Fitting a minibinder to a MarR-type protein

A binder for this site had to solve a problem of mixed chemistry. Hydrophobic side chains on the target's helices lay beside an arginine and an acidic loop, so covering the greasy surface risked burying charged groups without partners. The target was an HTH marR-type domain-containing protein from Robiginitomaculum sp. All structures and binding outcomes described here were computed, and none was measured.

Target sequence: MTKREPTPLRIWLQIAKSSANLEHSINGKLRENYGQSLSRFDVLSQFIRTGEDELSVGALSKELIASSGNISRLLDRMQKDGLIVRKHSDKDRRSVYIRITKSGHKLFAAMASDHHDWITKMLAGLPHNKQAKLSELLKDLQTVLEDRP

Starting binder, a 92-residue minibinder: MRDEELRESLARILKFLRYAFRQAVIDYPHFTAAILEEKLDDLFRRFTDDESRREIARVAREFAATQDPEARRIIEGVLDSVLERLARERSR

Structure prediction before any mutation:
């Protein structure tokens, strides 16, 4: 046998720690430069990712990448800051939908540009061929996790 | 049916494209391009036969042809990049 083979636990820890480091760094940069958080960025990004003008709170909660402890509180504060509005469906009053505002779009555009630059710089220590390999392996992992019974 | 599944998937990516390129190309071009790449890659990997892949590419190019030159360049650039990557994978 060659040398040690990583255990599944070690792989999981490497993913979790890497994700936590990225989240911490980006969250700090968003706070310092915009007074925002990664959770707020993630909420705004979902409108672009889905192509929807309005998102239900349930759909939004399911798709958020960054962990959020209390989505209602997050959305309340974003509404108070003018980034989103809540509305009830005319057809179903139990359904609450979120719509991004013009101010929300403008803020997201600025943050998205900087976010791209920050991520590019954070990954720059990893050669492009290794970034590509990492992307392949992460995609394989996502596929395996989605196919589970 | 496979044809119905493909049609539904194409409708979803067109909905994304209409929203993103109406609102975003100039404002968040890198973010939009990355999401488009992810969506096209997923779609091409789900539909592996040549006929479906030609239809996916045709739909994306037809949409791009209706767009401003900058949006068209982004859409076609991402599509070509994904197709080139898939072609390299087949030759391995």
């Amino acid at each position: 046998m060659t040398k040690r083979e990583p255990t599944p636990l070690r792989i999981w820890l490497q993913i979790a720690k890497s994700s936590a480091n990225l989240e911490h760094s980006i969250n700090g940069k968003l706070r310092e430069n915009y007074g925002q958080s990664l959770s707020r960025f993630d909420v705004l990004s979902q409108f672009i990712r889905t192509g929807e003008d309005e998102l239900s709170v349930g759909a939004l909660s399911k798709e958020l990448i960054a962990s959020s402890g209390n989505i209602s509180r997050l959305l309340d504060r974003m509404q108070k800051d003018g980034l989103i509005v809540r509305k009830h469906s005319d057809k179903d009053r139990r359904s609450v939908y979120i719509r991004i505002t013009k101010s929300g779009h403008k803020l997201f555009a600025a943050m998205a540009s900087d976010h791209h630059d920050w991520i590019t710089k954070m990954l720059a220590g990893l050669p492009h061929n290794k970034q590509a390999k990492l992307s392949e392996l992460l995609k394989d992992l996502q596929t395996v996790l989605e196919d589970r019974p | 049916m496979r044809d119905e599944e493909l049609r539904e998937s194409l409708a979803r990516i067109l909905k994304f494209l209409r929203y993103a390129f109406r609102q975003a190309v100039i404002d968040y071009p890198h973010f939009t391009a990355a999401i488009l790449e992810e969506k096209l890659d997923d779609l091409f990997r789900r539909f592996t036969d040549d006929e479906s892949r030609r239809e996916i590419a045709r739909v994306a190019r037809e949409f791009a042809a209706t767009q401003d030159p900058e949006a068209r360049r982004i859409i076609e650039g991402v599509l070509d990049s994904v197709l080139e990557r898939l072609a390299r994978e087949r030759s391995r």

In the starting model, the binder's F16, Y19, Y28 and F31 gathered around target I48, while charged residues paired with target R49, E52 and K139. Each design was made from the baseline, meaning the best design so far, and compared with it. Replacements always refer to the binder.

The first design combined K15T and I35E. K15, in the binder's first helix, had formed a salt bridge with target E52, and I35, in the second helix, had packed against target R49. The pair underperformed badly in silico, and no reliable binding pose emerged. Threonine cannot make a salt bridge, and glutamate may have been a poor substitute for nonpolar packing, even beside an arginine.

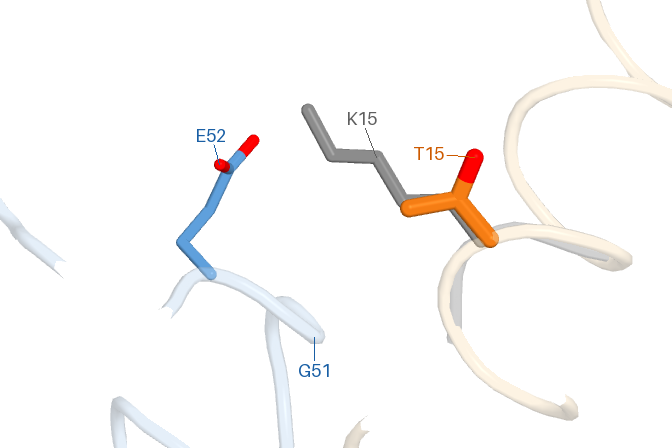
K15T overlaid on the earlier pose near target G51 and E52, with the old side chain gray, the new one orange and target residues blue. Each close-up shows one of several predicted models, with close polar atoms joined by dashes; only those that persist from model to model count as bonds in the text.

Next came F16I, at a residue that had rested on target I48, and A24G, in a loop without steady target contact. This design outperformed the start in silico and became the baseline. I16 lay against target R49 and T50, and binder I35 now reached target I48, although binder K39 lost its hydrogen bond to the backbone of target R49. The smaller side chain may have let the helices settle differently, but the glycine could also have contributed.

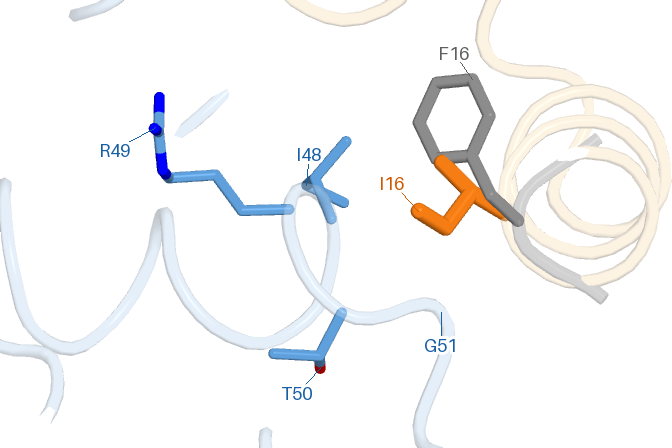
F16I beside target I48, R49, T50 and G51.

A20N in the first helix was tried with E76L and R88A in the fourth. None of the old residues had touched the target consistently. In silico, the design outperformed the baseline, and all three replacements were kept. N20 made a hydrogen bond to the backbone of target I48, while binder D27 and F31 gained packing on target A109 and F41, respectively. An amide can satisfy an exposed backbone group as alanine's methyl cannot, making N20 a plausible but unproven source of the gain.

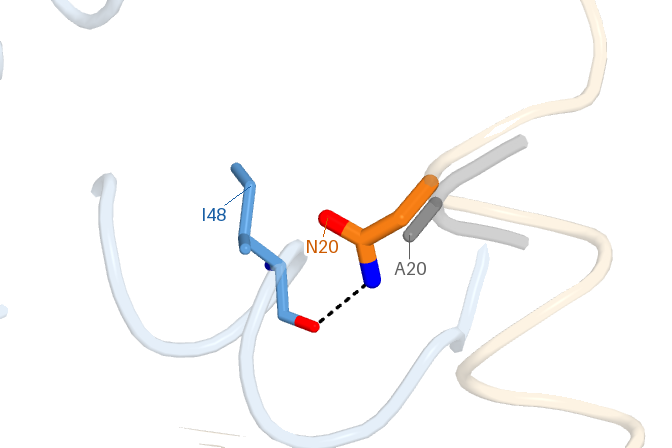
A20N beside target I48.

The following design carried Y28L, F31N, I35V and E38F. Y28, in a loop, had packed on target I48, H105, F108 and A109, also hydrogen-bonding to H105. F31 had touched target F41, S45, I48, R49 and F108. I35 had contacted target I48 and R49, and E38 had paired with that arginine. The result underperformed by a wide margin in silico, with no dependable pose. Losing two aromatic rings probably stripped away much of the hydrophobic interface.

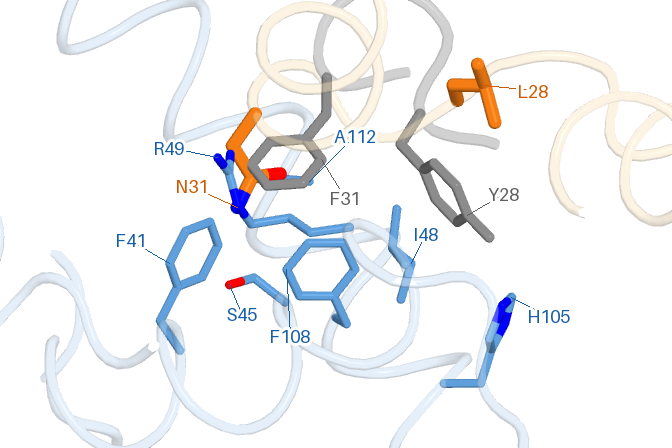
F31N and Y28L overlaid on the earlier pose, with target F41, I48, H105 and F108.

Y19R, D27E, Y28K and D42G were then made together. Y19 had stretched across target F47, I48 and G51 through D53, and Y28 had occupied the patch around target F108. D27 had touched target A109, and D42 had grazed target K139. This combination severely underperformed in silico and could not be placed with confidence. Arginine might seem suited to the acidic loop, but both tyrosines had also covered nonpolar surface, where charges were probably costly.

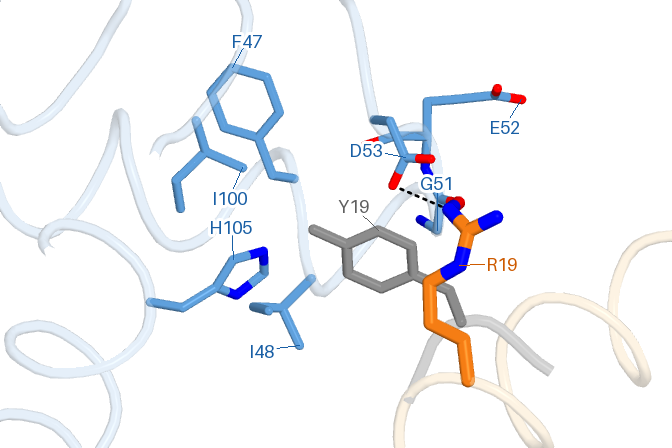
Y19R with target F47, I48, G51, E52 and D53.

Two conservative replacements followed, I16V and F31L. I16 had packed on target R49 and T50, and F31 had spanned the surface from target F41 to F108. The design underperformed in silico. V16 retained only target T50, and L31 only target F108. Both side chains were still hydrophobic, so the likely shortfall was in reach and shape.

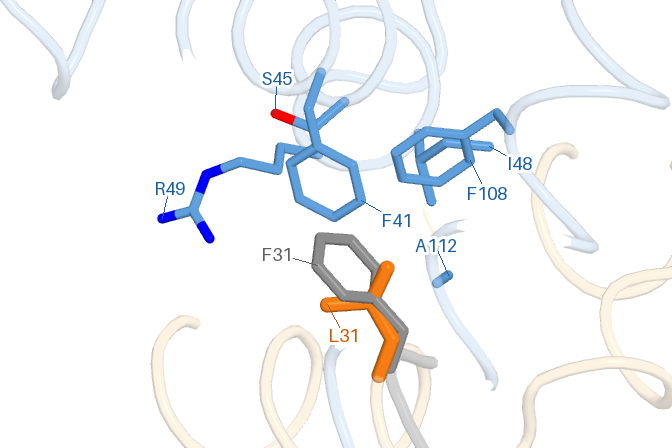
F31L with target F41, S45, I48, R49 and F108.

F31M and I35Y altered neighbors on the second helix that had both touched target I48 and R49. A large drop followed: the design underperformed in silico and yielded no trustworthy pose. Flexible methionine may not have reproduced the flat face of phenylalanine, and tyrosine may have crowded the space one turn along.

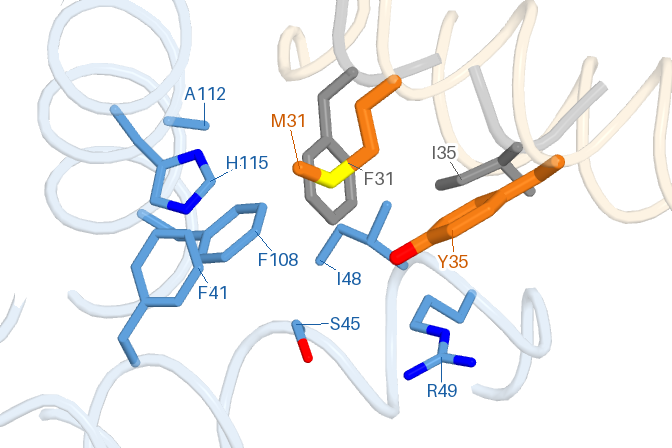
F31M and I35Y with target F41, S45, I48, R49 and F108.

Another design joined I16N, Y19W, F31W and R92D. I16 had lain on target R49 and T50, Y19 along the acidic loop, and F31 between target F41 and F108, while the terminal R92 had no steady partner. In silico it underperformed heavily. N16 hydrogen-bonded to the backbone of target I48 and R49, and W19 added contact with target I100 and a hydrogen bond to target D53. W31, however, lost target I48 and R49. The new hydrogen bonds may not have repaid the lost nonpolar packing at positions 16 and 31.

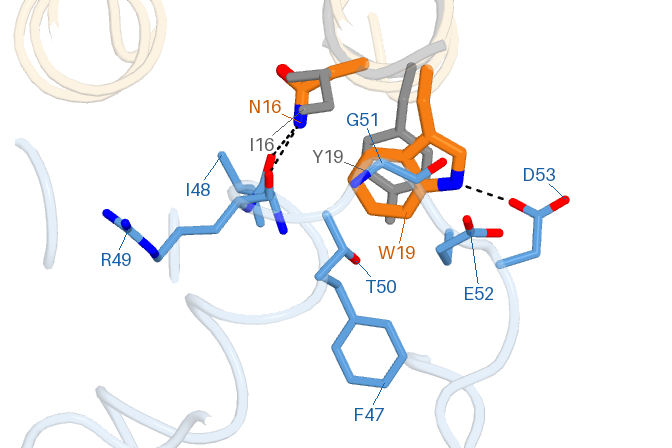
Y19W and I16N with target F47 through D53.

K15Y, Y19F, R22L and D41E came next. K15, R22 and D41 had formed salt bridges with target E52, D53 and K139, respectively, and Y19 had lined the acidic loop. The design greatly underperformed the baseline in silico, and its pose was unresolved. Removing two positive charges and a hydroxyl probably left the loop's carboxylates facing an unsuitably greasy surface.

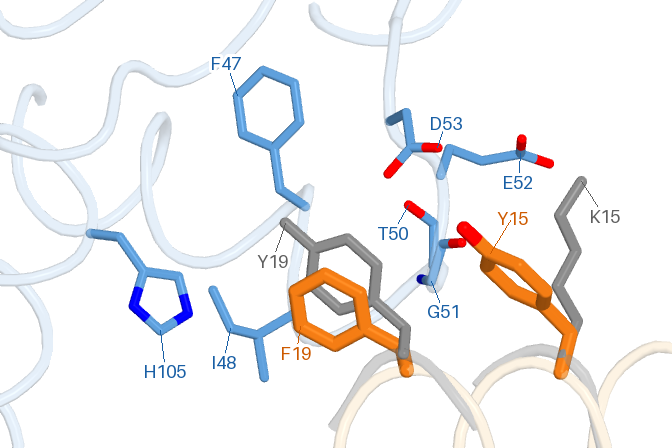
Y19F and K15Y overlaid on the earlier pose, with target F47, G51, E52 and D53.

K15Q, I16Y, Y19H and Y28W changed the residues that had paired with target E52, packed on R49 and T50, covered F47 and I48, and bonded to H105, respectively. Together they underperformed markedly in silico. Q15 and H19 made hydrogen bonds to the target's loop, and Y16 kept target R49. But H19 no longer covered target F47 or I48, and W28 only brushed target A109 and A112. Again, polar contacts seemed not to compensate for uncovered hydrophobic surface.

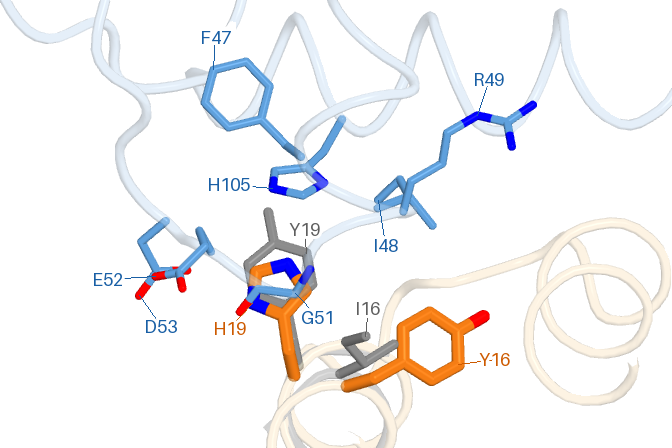
Y19H and I16Y with target F47, I48, R49, G51 and D53.

The next design contained I16M, Y19W, E38D and E84A. I16 had touched target R49 and T50, Y19 had spanned target F47 and the acidic loop, E38 had formed a salt bridge with target R49, and E84 had no steady contact. It outperformed the baseline in silico and took its place. M16 packed on target T50, and W19 covered target F47, I48 and G51 while hydrogen-bonding to D53. D38 gave up the salt bridge, but binder K39 regained its bond to the backbone of target R49. Tryptophan offers both a broad ring and a hydrogen-bond donor, which plausibly suited this boundary. Its earlier poor showing may have reflected the accompanying replacements.

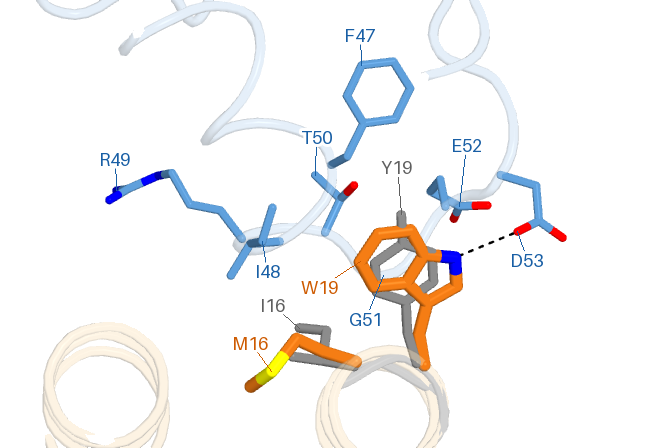
Y19W and I16M with target F47 through D53.

N20F, Y28L and R45Y were tested on this new baseline. N20 had bonded to the backbone of target I48, Y28 had packed around target H105 and F108, and binder R45 had scarcely reached target K139. The design fell far behind, underperforming in silico without a credible pose. Neither phenylalanine nor leucine could supply the side-chain hydrogen bond it displaced, a likely part of the cost.

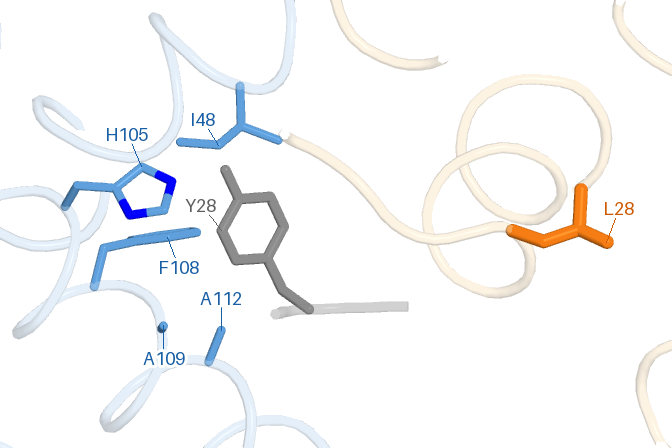
Y28L overlaid on the earlier pose, with target I48, H105, F108 and A109.

R7E, V25A, E89R and R92Q lay outside the central patch. R7 and V25 had no steady target contacts, and E89 had sat near the like-charged target E136. R92 had by now formed a salt bridge with target E136, though close to target K133. In silico the design underperformed sharply. None of the new residues held a target contact. The lost salt bridge may have mattered, but the contacts did not explain so large a decline.

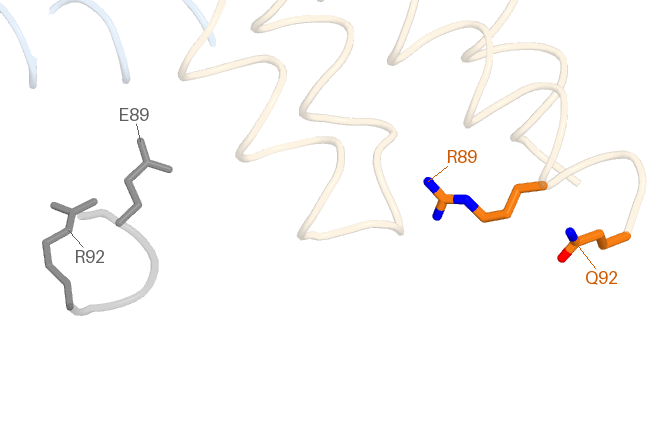
R92Q and E89R, with the old binder overlaid on the new pose and no target residue close enough to draw.

W19Q was then paired with R92Y. W19 had covered target F47, I48 and G51, and R92 had paired with target E136. This design underperformed by a large amount in silico. Q19 kept the hydrogen bond to target D53 and contact with G51, but left F47 and I48, while Y92 found no partner. The hydrogen bond alone was apparently not enough, although the change at the terminus clouded that inference.

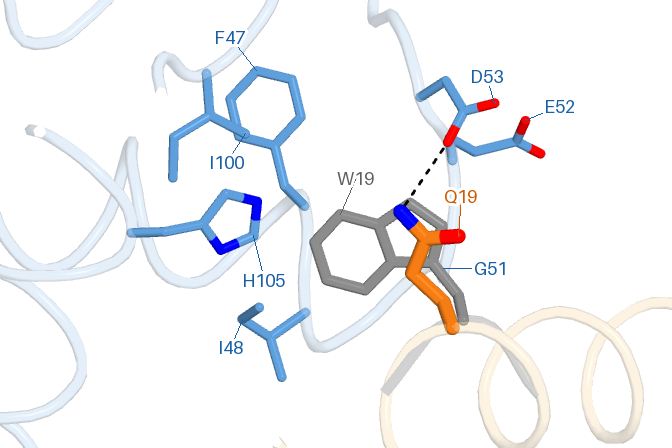
W19Q with target F47, I48, G51 and D53.

Y28W, K39E, D41E and R92Y followed. Y28 had hydrogen-bonded to target H105, K39 to the backbone of target R49, D41 had skimmed target K139, and R92 had paired with target E136. The baseline stood, as the design underperformed in silico. W28 preserved the packing but not the hydrogen bond, and binder D27 bonded to target H105 instead. E41 touched target K139, while E39 and Y92 made no steady contacts. The lost polar links offered a reasonable explanation.

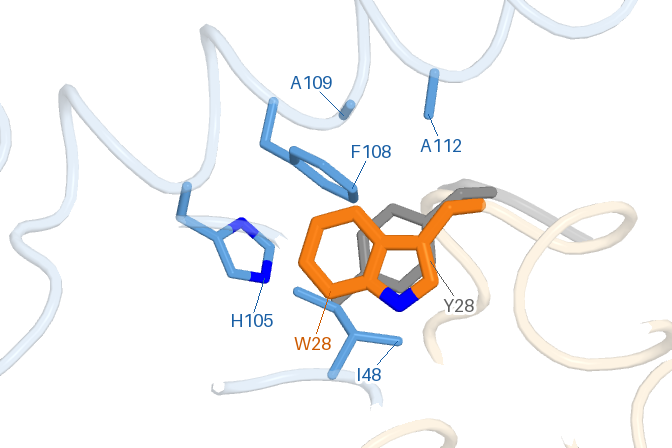
Y28W with target I48, H105, F108 and A109.

Another combination was W19Q, Y28F, H30L and K39E. The old residues had hydrogen-bonded to target D53 and H105, packed on target H116, and bonded to the backbone of target R49, respectively. It underperformed drastically in silico, leaving the binding pose uncertain. Losing the tryptophan ring, the tyrosine hydroxyl and the lysine amine together may have loosened several sides of the interface.

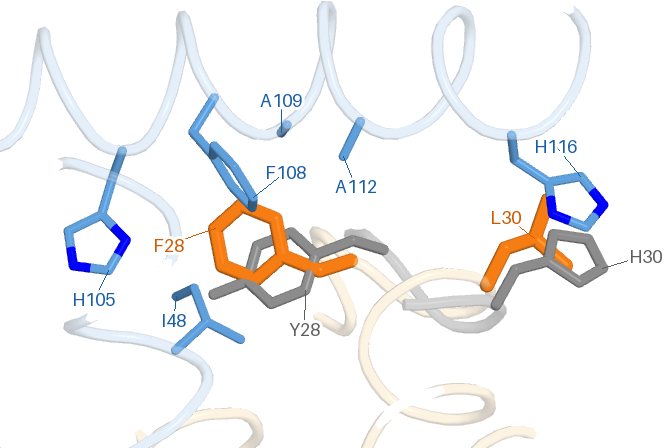
Y28F and H30L with target I48, H105, F108 and H116.

Q23K, T32V, I35V and A87R were also tried together. Q23 had packed on target H105 and I35 on target R49, while T32 and A87 had no steady contacts. The design outperformed the baseline in silico, and its replacements were retained. V35 still packed on target R49, which binder M16 now also reached. K23 only grazed target H105, V32 lightly touched target I48, and R87 stayed clear. These small shifts did not clearly explain the gain, but showed that valine was tolerated at position 35 with Y28 and F31 intact.

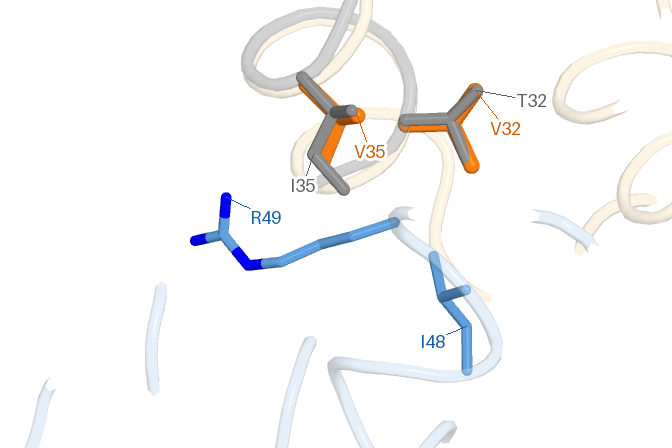
I35V and T32V with target I48 and R49.

That last design was the best overall. It far outperformed the start in silico, and its predicted interface was confident.

Final binder: MRDEELRESLARILKMLRWNFRKGVIDYPHFVAAVLEDKLDDLFRRFTDDESRREIARVAREFAATQDPEARRIILGVLDSVLARLRAERSR

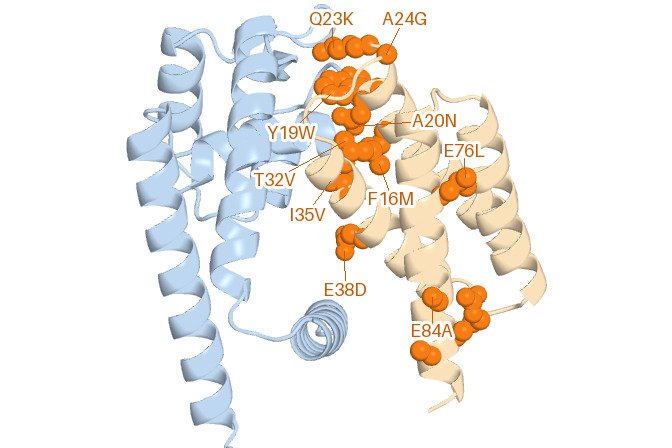
The final complex, with the target pale blue, the binder pale orange and side chains that differ from the start shown as orange spheres.

The predictions favored aromatic coverage around target I48, edged by polar contacts. In the binder, this meant tryptophan at 19 to cover target F47 and bond to D53, tyrosine at 28 to cover target F108 and bond to H105, and phenylalanine at 31 to reach from target F41 to F108. Aliphatic residues suited the surface at target R49 and T50, with methionine or isoleucine at 16 and valine or isoleucine at 35. Around these, binder N20 and K39 bonded to the target's backbone, and binder K15, R22, D42 and R92 paired with target E52, D53, K139 and E136, respectively.

The predictions disfavored designs that replaced Y28 or F31, put a small polar or charged residue at 19, placed tyrosine or glutamate at 35, or removed the positive charges facing the target's acidic residues. Because replacements always came in groups, these preferences remained inferences about combinations rather than tests of single positions.